# Side-chain swaps in a nanobody against a cytochrome b5 domain protein

The target is a cytochrome b5 heme-binding domain-containing protein from a yeast.

Target sequence: MTRSQLALYNGEDKPEMYVAIKGYVYDVTSNAKSYGPGKAYHSLVARDCSRMLGMNILNVAKLYPEDGNSATNEPNHRRSEIDTWSVSDLTERQQATVDKWELFFKKRYRIVAVIVDHGFKTV

Starting nanobody, numbered sequentially along the chain: QVQLQESGGGLVQAGGSLRLSCAASGSSLSDWVVGWYRQAPGKQRELVAVILLTLANYADSVKGRFTISRDNAKNTVYLQMDSLRPEDTAVYYCNAEDNEPDSVDYWGQGTQVTVSS

Computed backbone of the complex, before any changes:
Amino acid sequence: MTRSQLALYNGEDKPEMYVAIKGYVYDVTSNAKSYGPGKAYHSLVARDCSRMLGMNILNVAKLYPEDGNSATNEPNHRRSEIDTWSVSDLTERQQATVDKWELFFKKRYRIVAVIVDHGFKTV
Amino acid sequence: QVQLQESGGGLVQAGGSLRLSCAASGSSLSDWVVGWYRQAPGKQRELVAVILLTLANYADSVKGRFTISRDNAKNTVYLQMDSLRPEDTAVYYCNAEDNEPDSVDYWGQGTQVTVSS
């Protein structure tokens, strides 16, 4: 499954709700109380949220804070695709947090796919 | 069987602070979804704050003023309420579930918070 395909499994475009962690896609459709549209953890749905979990962030815009203008005058990346998944630059404590969340999901939800386009490098 | 006991409610002046506690017995809440809800007279019960493992979320009306936290050693979840407003007046309820597809929610009896102007 690609990240673009995963983006459709948000409980609206498709009725299923999927959350990916470290490239494994979990089916959370049965827990609409937590993950349904408008619910507290819905921002994790339809994406690989590993980075969000490691940083303890539910607001995607907070992953790369561009509060006010940058003194260097250019955004370092286009906002069309915000990285919600890469964890290699996170601290060991943050990566351990991702591992704790992965174990939590593995105990509770069925894995239905694997993300295939995380390993692609730019250019 | 899980029992939830709220405490820390009361009467406070606008701009003041309160700290609510939800103490659990019968099971550890460390892996549970635990939240604070409130219900004002004539209104529907609404989510105020929720915590699961390391992630907290808040209703827009309380962001920046309220903080949910957890002490697993005391099996207790807290709601720190700062900069209180008359609109925060409600009965506050603790809710917990084990985040299983067929789980049943557990509710406390509620604690009254009244914010005078």

Every structure and effect described here comes from computer prediction, with nothing measured.

## Trial 1: V50M

Consider V50M, which is predicted to leave binding about where it is. The binder's Val50, in CDR2, rests against the target's Tyr41. Methionine keeps that contact and reaches the target's Ala40 too, while the binder's Asn99 loses a hydrogen bond to target Tyr109. A longer, flexible side chain seems to fit without a net benefit, so valine stays.

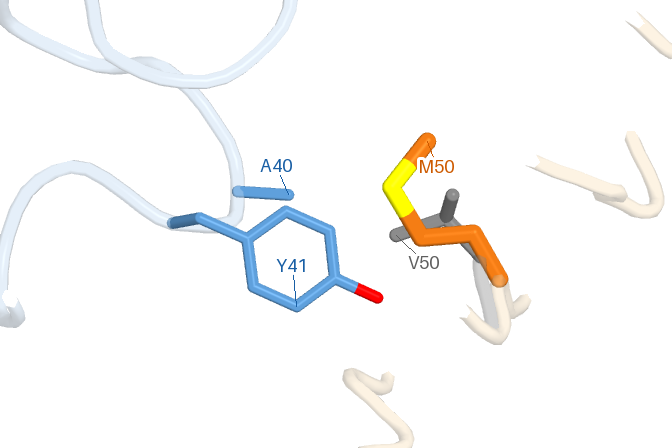
V50M beside target Ala40 and Tyr41, with the old side chain in gray, the new one in orange and target residues in blue. Only one of the repeated predictions is pictured each time, with dashes for its possible hydrogen bonds; some don't hold up in repeat predictions, and the text doesn't count them.

## Trial 2: L52Y

For the L52Y variant, the modelled interface binds far worse. The binder's Leu52, in CDR2, nestles among the target's Tyr41, Trp101 and Phe104, and its backbone hydrogen-bonds to Tyr41. With tyrosine, the prediction finds no reliable arrangement of the complex. The ring may be too bulky for this aromatic cluster, and the swap is dropped.

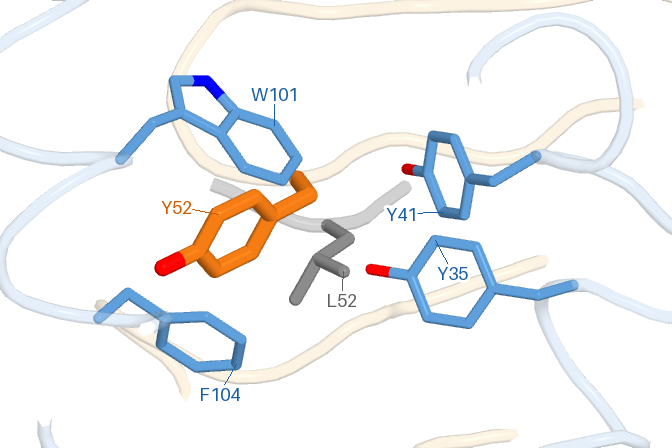
L52Y with target Tyr35, Tyr41, Trp101 and Phe104.

## Trial 3: L53Y

If the binder takes on L53Y, its predicted engagement with the target is impaired. Both leucine and tyrosine at this CDR2 position lie against the target's Trp101 and Phe104. However, the binder's neighboring Thr54 loses its contact with target Thr97 and its hydrogen bond to Trp101. The larger ring may nudge the loop out of place, so leucine remains.

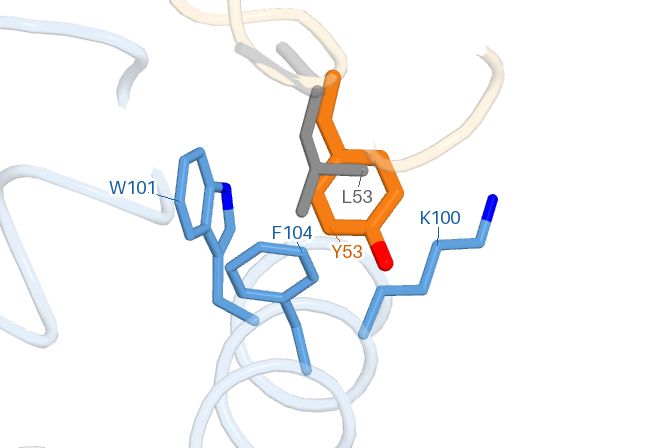
L53Y with target Lys100, Trp101 and Phe104.

## Trial 4: D31T

When it comes to D31T, computed binding gets much worse. The binder's Asp31, in CDR1, touches the target's Phe104 and forms a salt bridge with its Arg108. Threonine keeps the Phe104 contact but offers Arg108 only an uncharged hydrogen bond.

Elsewhere, the binder's Thr54 trades its hydrogen bond to target Trp101 for a backbone one to target Asn56, and binder Val33 and Asn99 gain contacts. These gains do not compensate, which suggests that the charge pairing matters. Asp31 is retained.

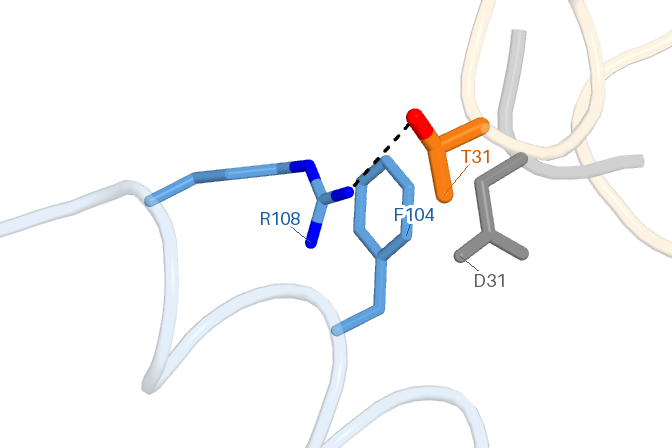
D31T with target Phe104 and Arg108.

## Trial 5: D98R

The predicted effect of D98R on binding is favorable. At this CDR3 position, aspartate and arginine both only graze the target's Arg108, so direct contact does not explain the gain.

Next door, the binder's Asn99 now lies against and hydrogen-bonds to target Tyr35, and adds a backbone hydrogen bond to target Tyr109. The binder's Thr54 loses touch with target Thr97. Arginine may help indirectly, by changing how this acidic loop settles. The variant becomes the best design so far.

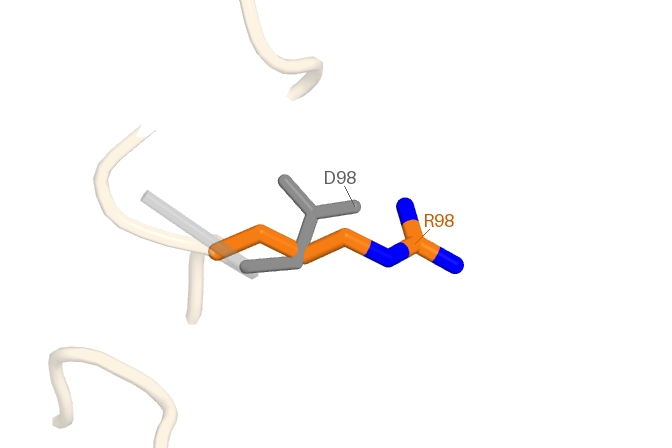
D98R, with no target residue near enough to be drawn.

## Trial 6: L52E

Assuming the binder acquires L52E, the complex is expected to be far less stable. Glutamate keeps leucine's contacts with the target's Tyr41, Trp101 and Phe104, including the backbone hydrogen bond. The binder's Asn99 stops leaning on target Tyr35, while its Glu97 gains a salt bridge with target Lys33.

The likely cost is burying a charge among aromatic rings. Together with the tyrosine result, this suggests that the site needs both moderate size and nonpolar character. Leu52 stays.

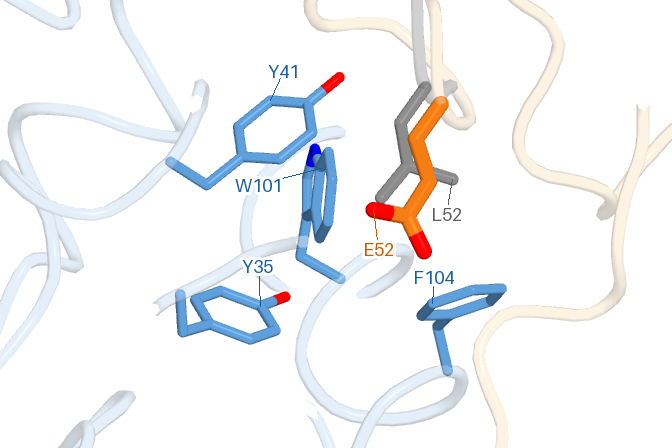
L52E with target Tyr35, Tyr41, Trp101 and Phe104.

## Trial 7: S103E

Consider S103E, which worsens predicted binding. The binder's Ser103, in CDR3, only brushes the target's Lys33. Glutamate could in principle pair with that lysine, but it remains just as marginal, and the binder's Glu97 gains the salt bridge instead. The contacts do not explain the decline, and the swap is set aside.

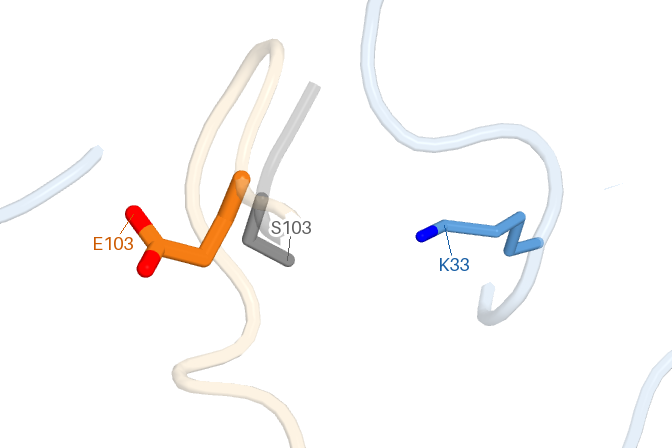
S103E near target Lys33.

## Trial 8: P101R

For the P101R variant, the interface is predicted to bind about the same. The binder's Pro101, in CDR3, sits against the target's Tyr109, whereas arginine lies against its Ser30. Exchanging one contact for another appears to cost little, even with such different chemistry. The best design so far keeps proline.

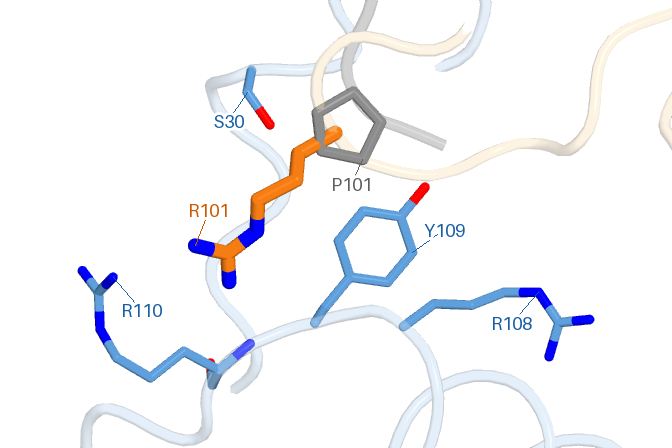
P101R with target Ser30, Arg108, Tyr109 and Arg110.

## Trial 9: S103G

If the binder takes on S103G, its engagement is expected to be impaired. Serine's faint touch on the target's Lys33 gives way to no consistent target contact. That seems a small loss to account for the result, so glycine's extra backbone freedom may also loosen CDR3. Serine is kept.

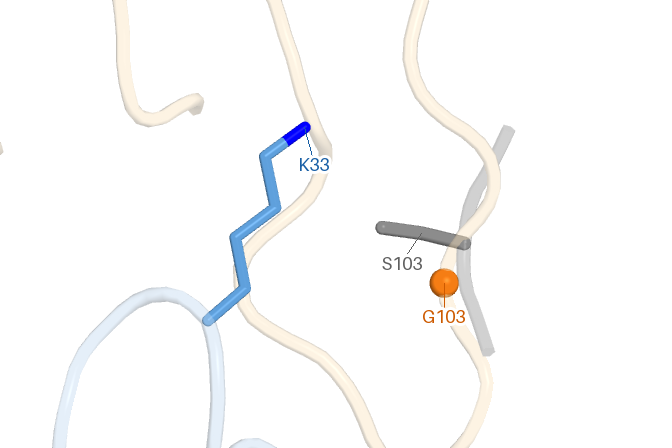
S103G near target Lys33.

## Trial 10: L53I

Now, with L53I, modelled binding stays roughly where it was. Isoleucine covers the target's Trp101 and Phe104 as leucine does. Unlike tyrosine, it preserves the size and aliphatic character of the original, which is probably what this surface suits. With no clear gain, leucine carries on.

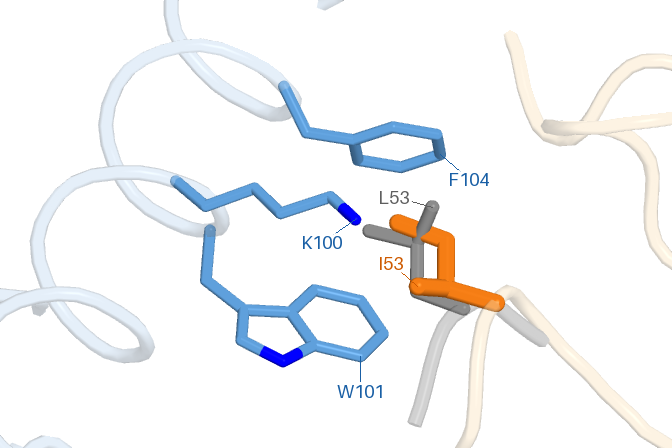
L53I with target Lys100, Trp101 and Phe104.

## Trial 11: N57L

N57L has a strongly unfavorable effect on predicted binding. The binder's Asn57, in CDR2, hydrogen-bonds to the backbone of the target's Ala40 and rests on its Leu58. Leucine touches both residues, but its side chain cannot make that hydrogen bond.

The target's backbone group is probably left without a partner, and a salt bridge gained between binder Glu100 and target Arg108 does not make up for it. Asparagine stays.

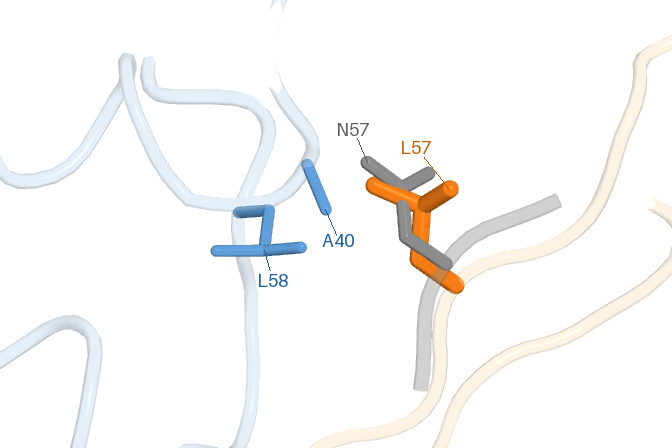
N57L with target Ala40 and Leu58.

## Trial 12: L55D

Assuming the binder acquires L55D, the computed complex is far less stable. The binder's Leu55, in CDR2, fits among the target's Tyr41, Asn56, Leu58 and Trp101, with a backbone hydrogen bond to Tyr41. The aspartate variant yields no trustworthy placement on the target. A short, charged side chain presumably fills this largely nonpolar pocket poorly and is costly to strip of water. The swap is discarded.

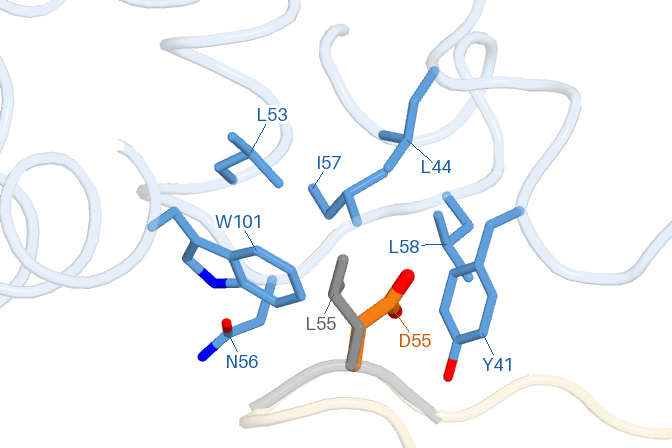
L55D laid onto the earlier design's pose, with target Tyr41, Leu44, Leu53, Asn56, Ile57, Leu58 and Trp101.

## Trial 13: N57S

Consider N57S, which leaves predicted binding essentially unchanged. Serine keeps the hydrogen bond to the backbone of the target's Ala40, and sits against Ala40 in place of target Leu58. Leucine kept the Leu58 contact, lost the bond and fared much worse, so the hydrogen bond looks like the important feature. Asn57 remains in the best design so far.

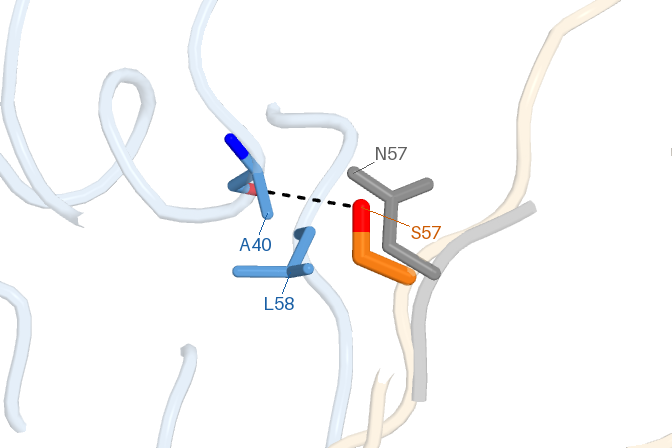
N57S with target Ala40 and Leu58.

## Trial 14: V33A

For the V33A variant, the modelled interface binds better. The binder's Val33, in CDR1, just skims the target's Ser34, and alanine makes no lasting target contact. Meanwhile, the binder's Asn99 gains a hydrogen bond to that same Ser34. Trimming the side chain may give CDR3 room to settle against the target. This variant, carrying D98R+V33A, is now the best design so far.

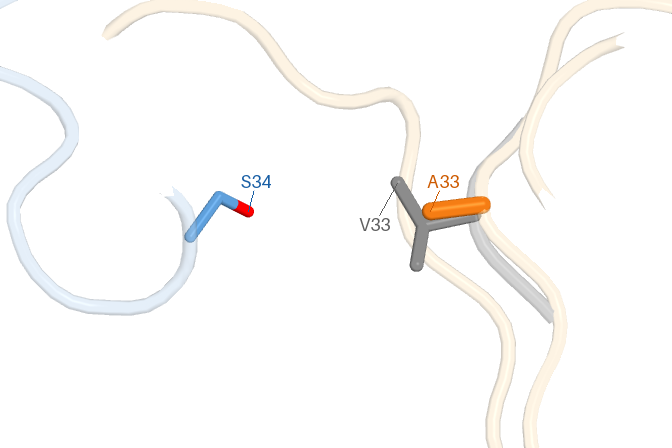
V33A near target Ser34.

## Trial 15: A56P

If the binder takes on A56P, its engagement is predicted to be preserved. Alanine and proline at this CDR2 position both make only glancing contact with the target's Leu58. The loop apparently tolerates proline's backbone constraint without profiting from it, so alanine stays.

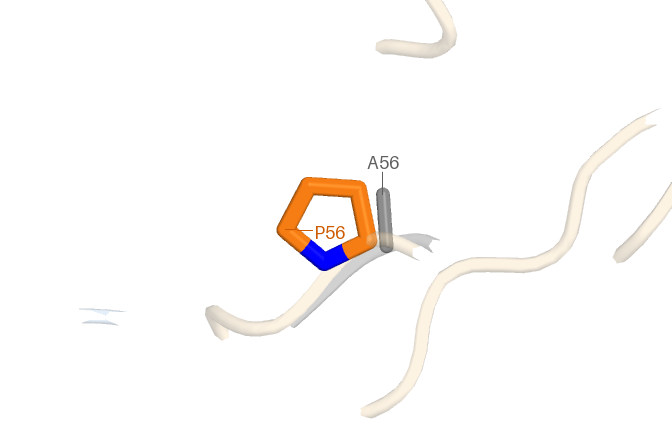
A56P, with no target residue close enough to show.

## Trial 16: S103M

When it comes to S103M, predicted binding gets worse. In the best design so far, the binder's Ser103 makes a backbone hydrogen bond to the target's Lys33. Methionine gives this up and lies against target Asn31.

The binder's Asn99 also loses its hold on target Ser34 and Tyr35, although binder Asp31, Thr54 and Asn95 gain contacts. Since glutamate and glycine also fall short, serine may support a CDR3 shape that neither longer side chains nor glycine maintain. It is kept.

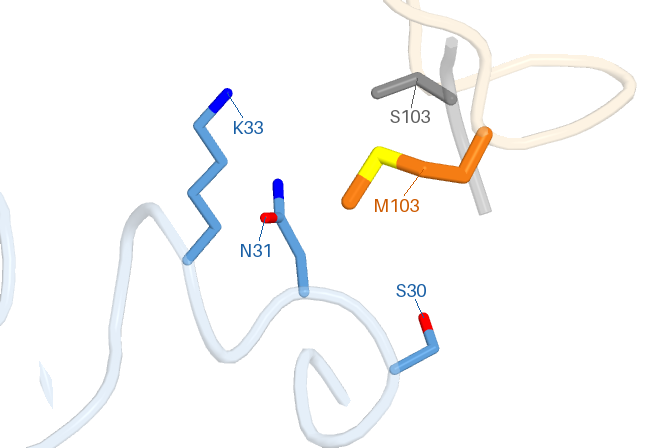
S103M with target Ser30, Asn31 and Lys33.

## Trial 17: V50Y

The computed effect of V50Y on binding is strongly unfavorable. Tyrosine keeps valine's contact with the target's Tyr41 and adds its Ala40. Methionine touches the same residues without penalty, so the contacts alone do not explain the difference. A broad, rigid ring may crowd a space that a flexible chain can adapt to. Valine is retained.

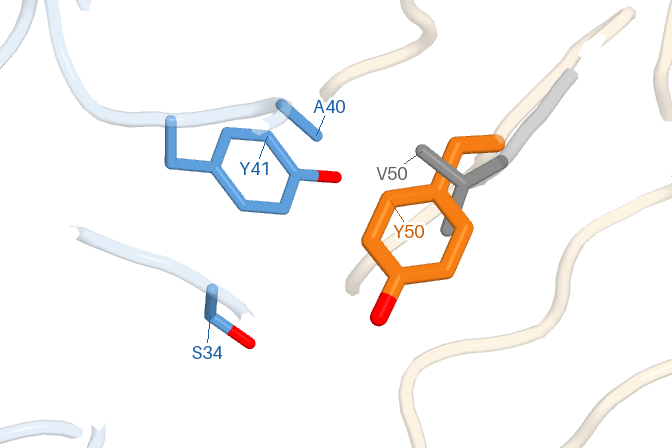
V50Y with target Ser34, Ala40 and Tyr41.

## Trial 18: R98T

Assuming the binder acquires R98T, the complex is predicted to be less stable. The binder's Arg98 lightly brushes the target's Phe104 and Arg108, while threonine has no persistent contact. Binder Thr54 and Asp105 pick up contacts with target Thr97 and Lys33, respectively, without rescuing the result.

Arginine thus outperforms both aspartate and threonine. Its length or positive charge may help, though the contacts do not settle why. Arg98 stays.

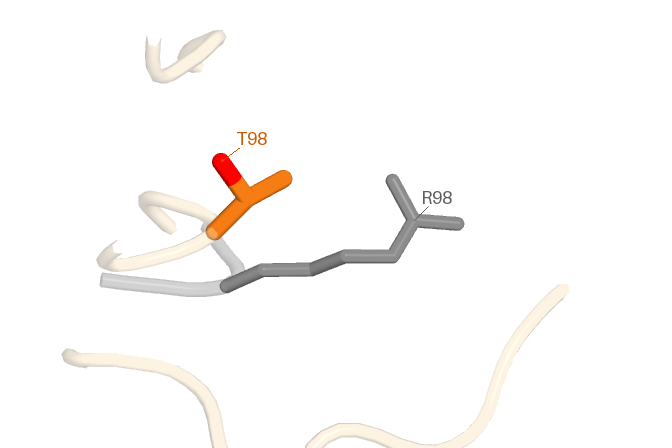
R98T, with no target residue within drawing range.

## Trial 19: I51F

Consider I51F, which makes little difference to predicted binding. Both isoleucine and phenylalanine at this CDR2 position scarcely reach the target's Tyr41, and the binder's Thr54 regains contact with target Thr97. The position seems to contribute little directly, and the swap is not carried forward.

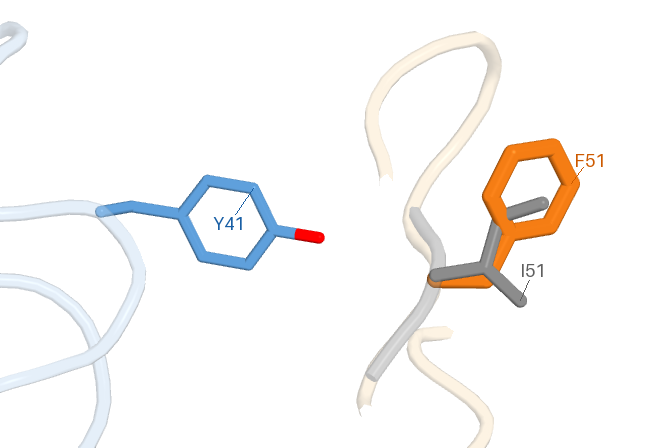
I51F near target Tyr41.

## What this target wants from a binder

The best design overall is V33A+D98R. It is predicted to bind far better than the starting nanobody, with a confidently modelled interface.

Final sequence: QVQLQESGGGLVQAGGSLRLSCAASGSSLSDWAVGWYRQAPGKQRELVAVILLTLANYADSVKGRFTISRDNAKNTVYLQMDSLRPEDTAVYYCNAERNEPDSVDYWGQGTQVTVSS

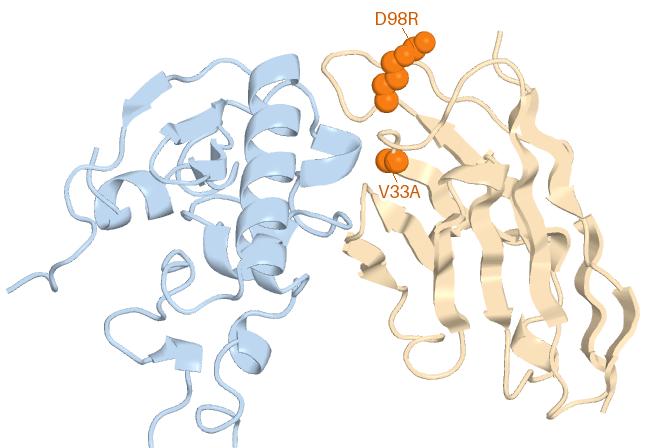
The final complex, with the target in pale blue, the binder in pale orange and the side chains that differ from the start as orange spheres.

The predictions favor a core of medium-sized aliphatic side chains in CDR2. The binder's Val50, Leu52, Leu53 and Leu55 together cover the target's Tyr41, Leu58, Trp101 and Phe104, with methionine tolerated at 50 and isoleucine at 53. The predictions disfavor tyrosine at binder positions 50, 52 and 53, and acidic residues at 52 and 55.

Around that core, they favor specific polar partners: aspartate at binder position 31 for the target's Arg108, and asparagine or serine at 57 for the backbone of target Ala40. Removing the charge at 31 or the hydrogen bond at 57 comes with a large predicted loss.

In the final model's CDR3, Asn99 hydrogen-bonds to the target's Ser34, Tyr35 and Tyr109, while Asp105 and the backbone of Ser103 hold the target's Lys33. The predictions favor serine at binder position 103, arginine at 98 and alanine at 33. The last two hardly touch the target, yet each arrives with new hydrogen bonding from Asn99, which suggests that they help by positioning the loop.